User: The target is a DUF1059 domain-containing protein from a Xanthomonadales bacterium: MKSMTCRDLGGACDLAFTGERFEEIEAQSKAHGMDMFRAQDPAHLQAMSAMRKLMENPEQMAEWYEGKRREFEAL

The starting binder is a nanobody: QVQLQESGGGLVQAGGSLRLSCAVSGIPIWKAIMYWYRQAPGKQRELVAIIISEILKIYADSAKGRFTISRDNTKNTVYLQMDNLKPEDTAVYYCNALYSGRRYWGQGTQVTVSS

Folding the sequences together gives this model.
């Protein structure tokens, strides 16, 4: 069972996500982000704005994601 | 060792459909990021679509609403379903994988859309 935090994935807090596969981490991170958006949490909104800038370049977004998978695999 | 082989290209009339396949050996595609690019004569190669994960797919503006990227992990194969094709879609289509920090390219498959 491996663990990564919201902050490890570009978020704003230390909430831990756990799983045996990176896809499980991805799903938890997405759900947490949706919760933070609904709550209008200022720190997470700021982190989401930074991610939107990254998403303006889809190839850069893909490379970022691959890097996070590699970090997960190394745990 | 890693090989990407595109297929499914051909001649099709405008408004028609084609399904491209990219058969991959040597890496598991569910751990890779898979891309489709295309290049028309005299033009720079351009991104068409990316499948990053089952829940994260990205399309170029020229492809949105008409093309669908997908994968079949049991066949280790990535697909590009192309609907409502236009002459402007005429190009060689290339499959690309990003896996463990390395990029791998296929040889391409020709798509020709006639008016």

Where do they meet?

Advisor: On a helical, glutamate-rich surface that includes target E26, P58, E59, A62, E63, Y65, E66, R69 and E73. Numbering is sequential along each chain, with no antibody scheme. All structures and binding effects here are computed, not measured.

User: What do the binder substitutions S53→R, I55→K, L56→F and Y99→L do together?

Advisor: Predicted binding is much weaker, and no reliable pose emerges. Originally, CDR2's S53 hydrogen-bonds to target E26 and I55 rests against it, while L56 and Y99 make only glancing contact. Two long cations may fit poorly despite E26's charge, but no substitution is isolated.

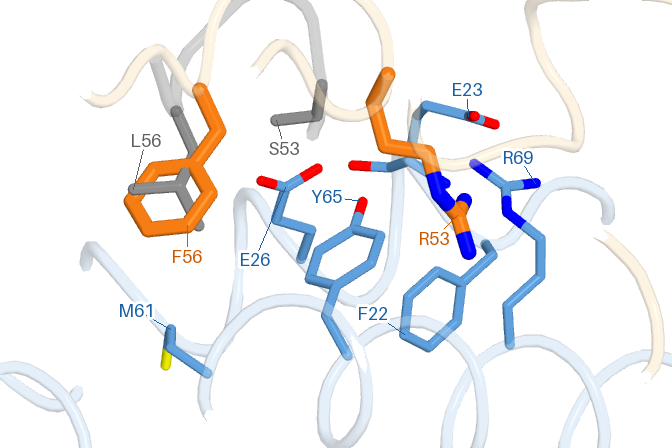
S53→R and L56→F overlaid on the earlier pose near target E26, M61 and Y65, with old side chains gray, new ones orange and target residues blue. The close-ups each come from a single predicted structure, whose polar contacts are dashed; only those that persist from model to model count as bonds in the text.

User: And K31→W, I33→N, S100→L and R103→K?

Advisor: These are predicted to be very damaging, leaving the pose uncertain. In the starting design, CDR1's I33 packs against target A62, Y65 and E66, and CDR3's R103 forms a salt bridge with E63. A polar asparagine or shorter lysine could undermine those contacts, though the other substitutions may contribute.

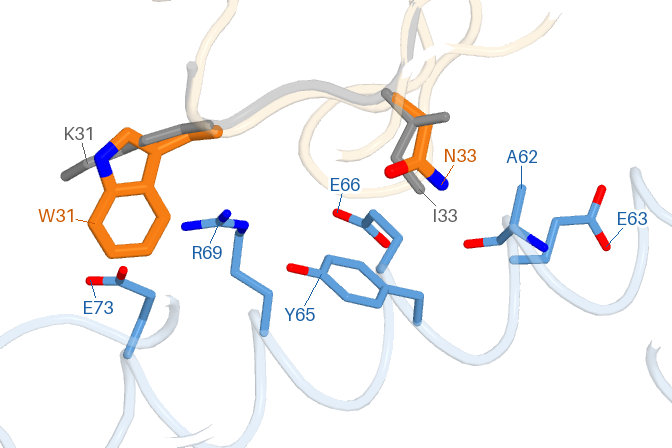
K31→W and I33→N overlaid on the earlier pose near target A62, Y65, E66 and E73.

User: What about W30→D with I58→F?

Advisor: Predicted binding is stronger, so this variant becomes the running best. Binder position 30 only grazes target E23 and R69 either way. In CDR2, F58 keeps the contact with target P58, and framework L47 gains one with E59. Aromatic rings pack well on proline, a plausible but unisolated cause.

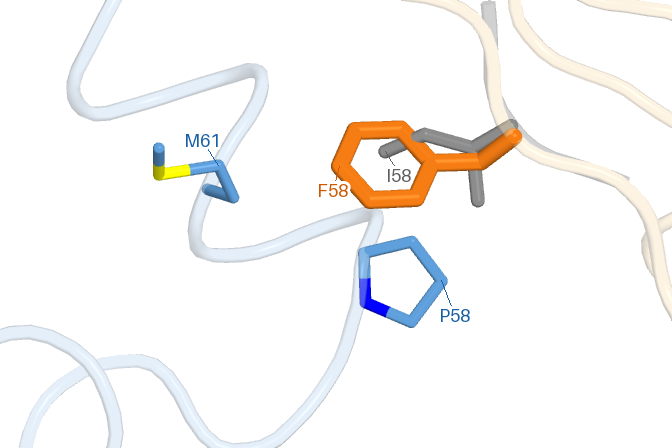
I58→F beside target P58 and M61.

User: How do I33→F and R103→Q fare on that design?

Advisor: They make predicted binding far weaker, and the nanobody docks differently. F33 now lies against target K30, M55 and M61. Q103 trades the E63 salt bridge for packing on P58 and A62 and a hydrogen bond to P58's backbone. Either added bulk or lost charge could drive the shift.

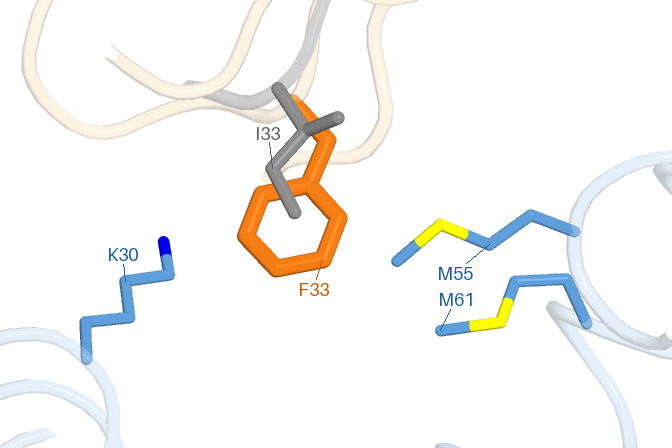
I33→F near target K30, M55 and M61, with the old binder overlaid on the new pose.

User: What does I52→M do alone?

Advisor: It is predicted to be advantageous and joins the running best. This CDR2 residue keeps target A62 and Y65 and also reaches M61, although binder I50 loses contact with E59. Flexible, unbranched methionine probably follows this hydrophobic patch more closely.

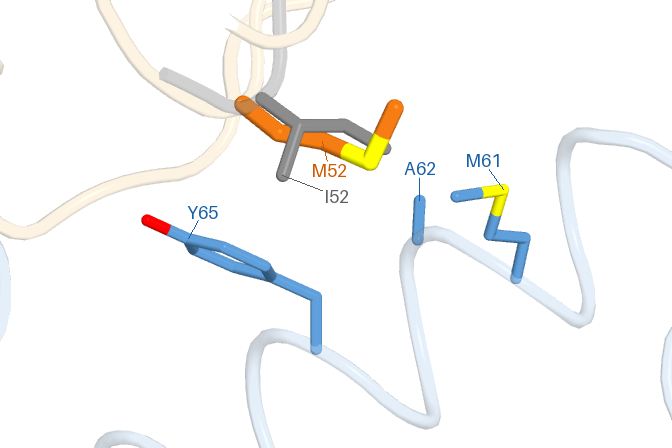
I52→M against target M61, A62 and Y65.

User: And K31→R, I33→V, L56→N and S100→Q?

Advisor: Predicted binding is stronger, and all four carry forward. Where K31 only brushed target R69 and E73, R31 forms a salt bridge with E73. V33 retains only E66, N56 loosens the packing L56 now has on M61 and Y65, and Q100 preserves a backbone hydrogen bond to E66. The salt bridge is an appealing explanation, but credit belongs to the group.

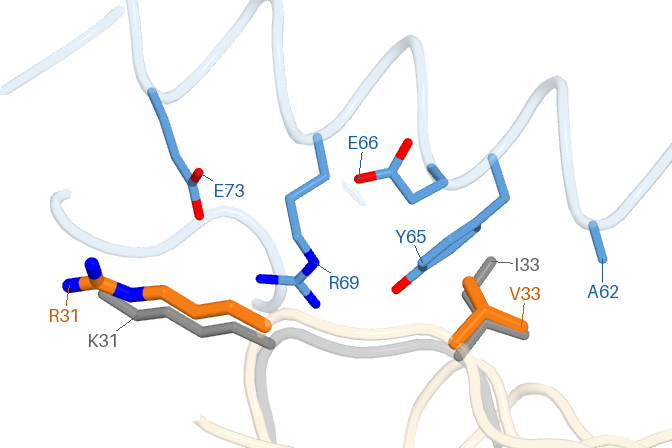
I33→V and K31→R near target Y65, E66, R69 and E73.

User: What follows from D30→T, V33→W, S53→M and F58→A?

Advisor: Much weaker predicted binding, with no dependable pose. Tryptophan may crowd the spot V33 occupies by target E66, methionine lacks S53's hydroxyl for E26, and alanine offers P58 little surface. Their effects cannot be separated.

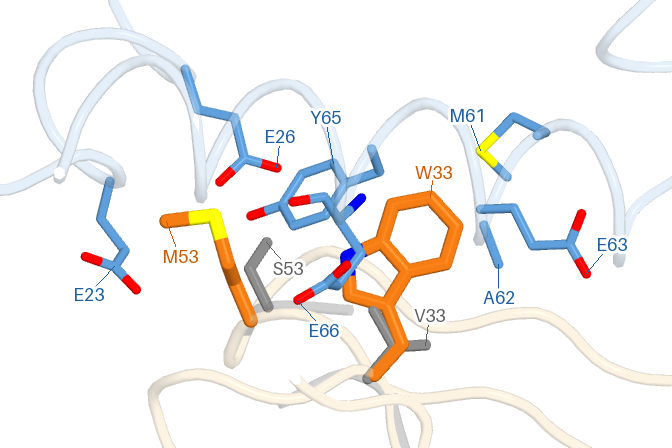
V33→W and S53→M overlaid on the earlier pose near target E26, A62, Y65 and E66.

User: How about M52→F?

Advisor: It is predicted to be highly damaging. F52 touches target M61 as well as the A62 and Y65 that M52 contacts in the running best, but binder L47 loses E59 and I50 loses A62. The rigid ring seems to displace neighboring packing, so hydrophobicity alone is insufficient.

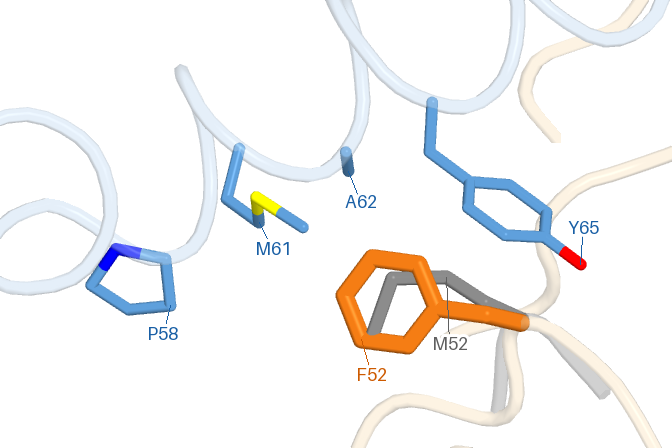
M52→F among target P58, M61, A62 and Y65.

User: And S53→L with L98→R?

Advisor: Predicted binding is far weaker, without a trustworthy pose. Leucine cannot reproduce S53's hydrogen bond to target E26. Arginine in CDR3 would complement E63 and E66 in charge, but might not fit where L98 packs against them. Either could be responsible.

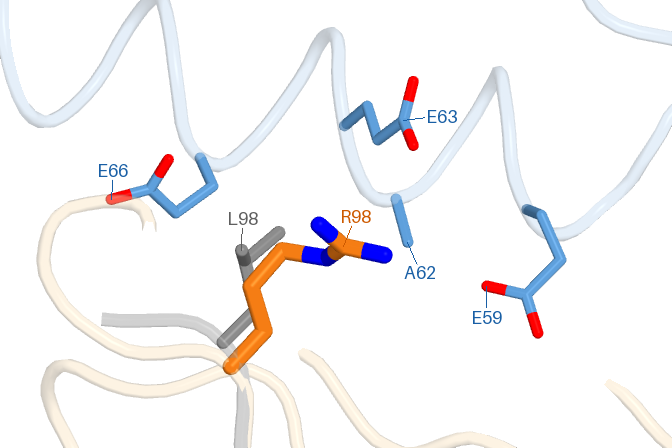
L98→R near target E59, A62, E63 and E66.

User: What about L98→Y alone?

Advisor: Predicted binding is weaker. Y98 still packs on target E63 and E66, and the binder even adds packing from R31 to E73, V33 to A62 and Y35 to E59. The contacts do not explain the decline.

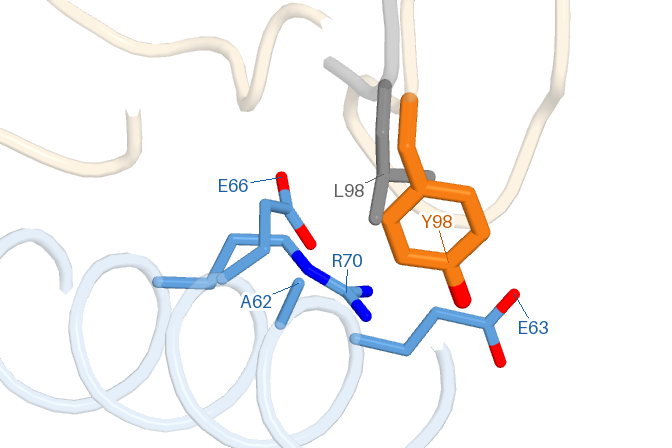
L98→Y beside target A62, E63, E66 and R70.

User: What do I55→Y and Y99→A do?

Advisor: Together they are predicted to be damaging. Y55 adds target A27 to the existing E26 contact, position 99 still just skims E66, and binder D30 gains a backbone hydrogen bond to R69. No lost contact accounts for the result.

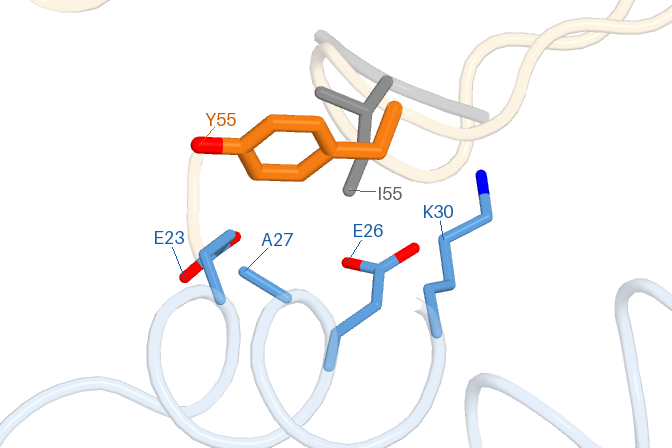
I55→Y near target E23, E26, A27 and K30.

User: And reverting with M52→I and Q100→S?

Advisor: Predicted binding becomes much weaker, although I52 keeps target A62 and Y65, and S100 keeps the backbone hydrogen bond to E66. The contacts leave this unexplained. It agrees with methionine's earlier advantage, but glutamine's share is unknown.

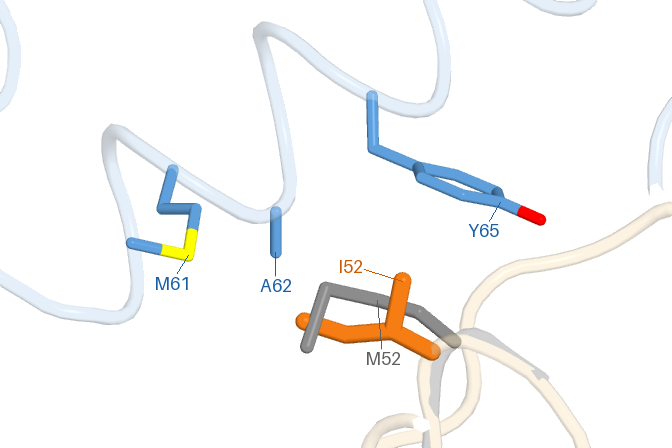
M52→I against target M61, A62 and Y65.

User: How do Y35→N and S53→Y compare?

Advisor: They are predicted to be severely damaging. CDR1's Y35 packs on target A62, whereas N35 makes no stable contact. Y53 abandons the E26 hydrogen bond to lie on Y65 and R69. Binder L47, I50 and I55 also lose E59, A62 and E26 respectively, suggesting a broadly disturbed fit.

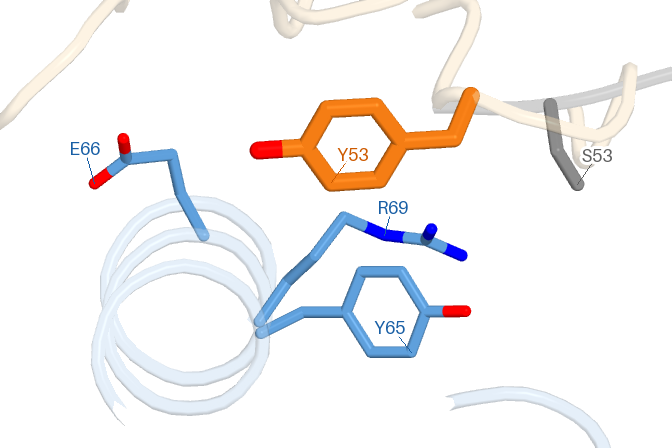
S53→Y near target Y65, E66 and R69, with the old binder overlaid on the new pose.

User: What about D30→E?

Advisor: It is predicted to be tolerated, with no clear gain, so D30 stays. Both acids merely graze target E23 and R69, probably making their length unimportant. Binder R31 adds packing on E73 without evident benefit.

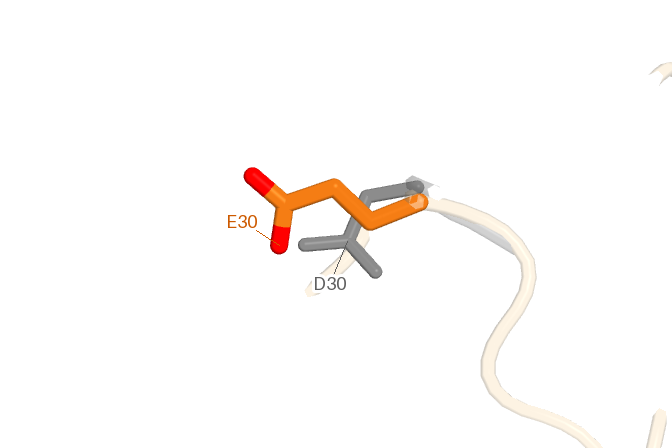
D30→E, with no target residue close enough to be drawn.

User: And Y99→H?

Advisor: Predicted binding is essentially unchanged, and Y99 is retained. Either ring has only marginal contact with target E66, so this CDR3 side chain appears to contribute little directly.

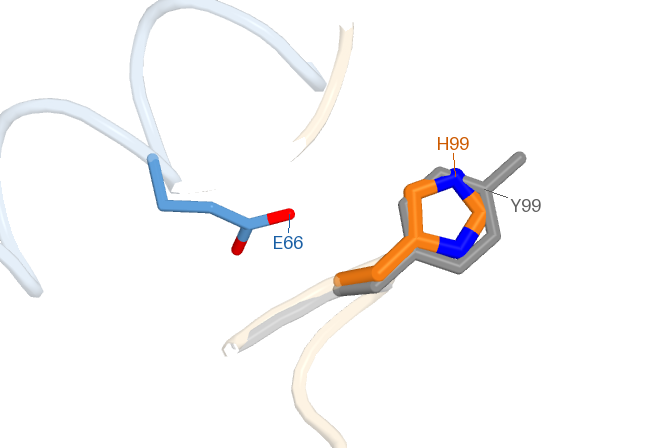
Y99→H near target E66.

User: What does F58→W do?

Advisor: It leaves predicted binding about the same, and F58 remains. Both rings pack on target P58, suggesting that phenylalanine already supplies enough aromatic surface.

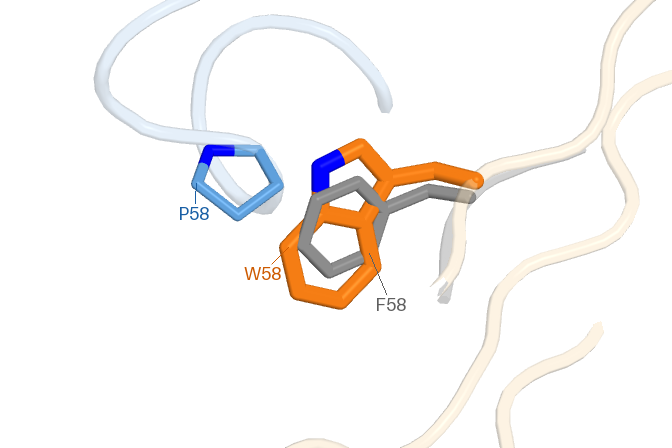
F58→W against target P58.

User: How about R31→E, L98→K, Y99→Q and Q100→K?

Advisor: Predicted binding is weaker. E31 replaces the salt bridge to target E73 with a nearby like charge, and binder L47 loses E59. K98 keeps its packing and adds a salt bridge to E63, K100 retains the backbone bond to E66, and D30 gains one to R69. Repulsion at position 31 may outweigh the gains, though it is not isolated.

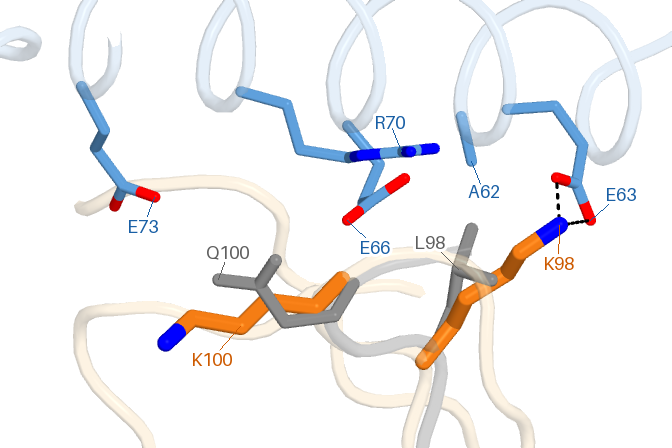
L98→K and Q100→K near target E63, E66, R70 and E73.

User: And V33→K alone?

Advisor: It is predicted to be very damaging, with no convincing pose. V33 packs on target E66, but offering that glutamate an opposite charge does not help. The position probably needs a compact, nonpolar side chain.

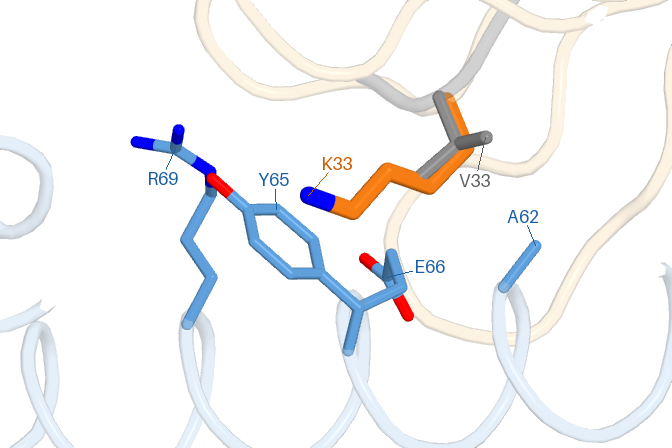
V33→K overlaid on the earlier pose near target A62, Y65, E66 and R69.

User: What about N56→V with F58→I?

Advisor: Predicted binding is far weaker. Binder position 56 stays peripheral, losing its faint contact with target Y65. I58 still meets P58, but binder L47 loses the E59 contact that arrived with F58. This fits an aromatic preference at 58, although V56 may also matter.

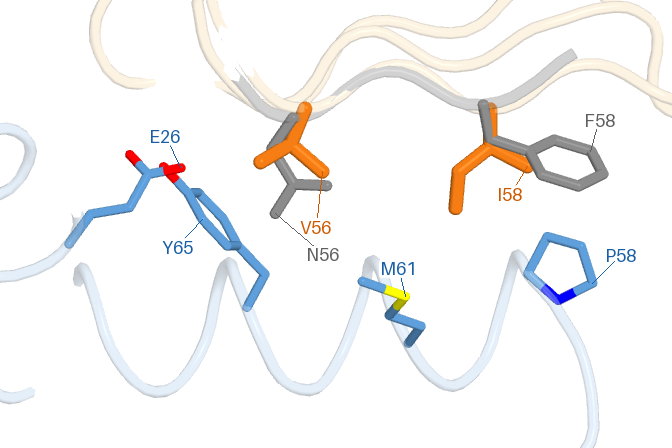
N56→V and F58→I near target E26, P58, M61 and Y65.

User: Which design is best overall, and what does this target want?

Advisor: The best carries W30→D, K31→R, I33→V, I52→M, L56→N, I58→F and S100→Q. Its modelled interface is confident, and its predicted binding is much stronger than at the start: QVQLQESGGGLVQAGGSLRLSCAVSGIPIDRAVMYWYRQAPGKQRELVAIIMSEINKFYADSAKGRFTISRDNTKNTVYLQMDNLKPEDTAVYYCNALYQGRRYWGQGTQVTVSS

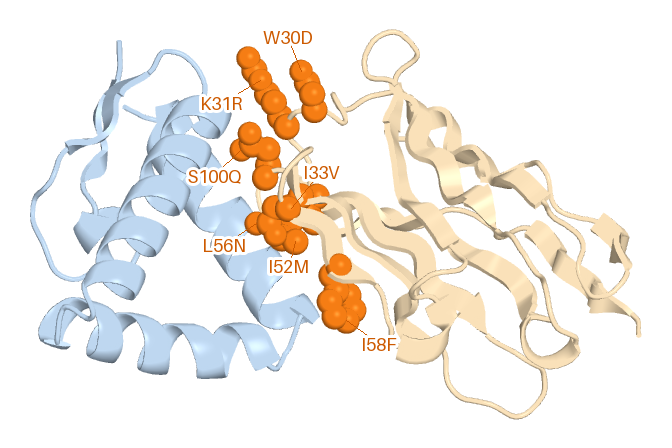
The final complex, with the target pale blue, the binder pale orange and side chains differing from the start as orange spheres.

The predictions favor well-fitted hydrophobic packing on target P58, A62 and Y65. On the binder, that means flexible methionine at 52 and probably an aromatic at 58, supported by Y35, L47 and I50. Position 33 appears to need a compact aliphatic side chain against E66, and leucine is preferred to tyrosine at 98.

Around that patch, the favored design pairs binder R31 with target E73, R103 with E63, Y37 with E59, S53 with E26, and Q100 with E66 through a backbone hydrogen bond. The individual value of these links is inferred. Peripheral positions 30 and 99 accept conservative substitutions.

The predictions argue against phenylalanine at 52 and lysine at 33. Less directly, since other substitutions accompany them, they discourage rings at 33, larger residues at 53 and an acid at 31. On this acidic surface, positive charge seems useful only where the side chain fits.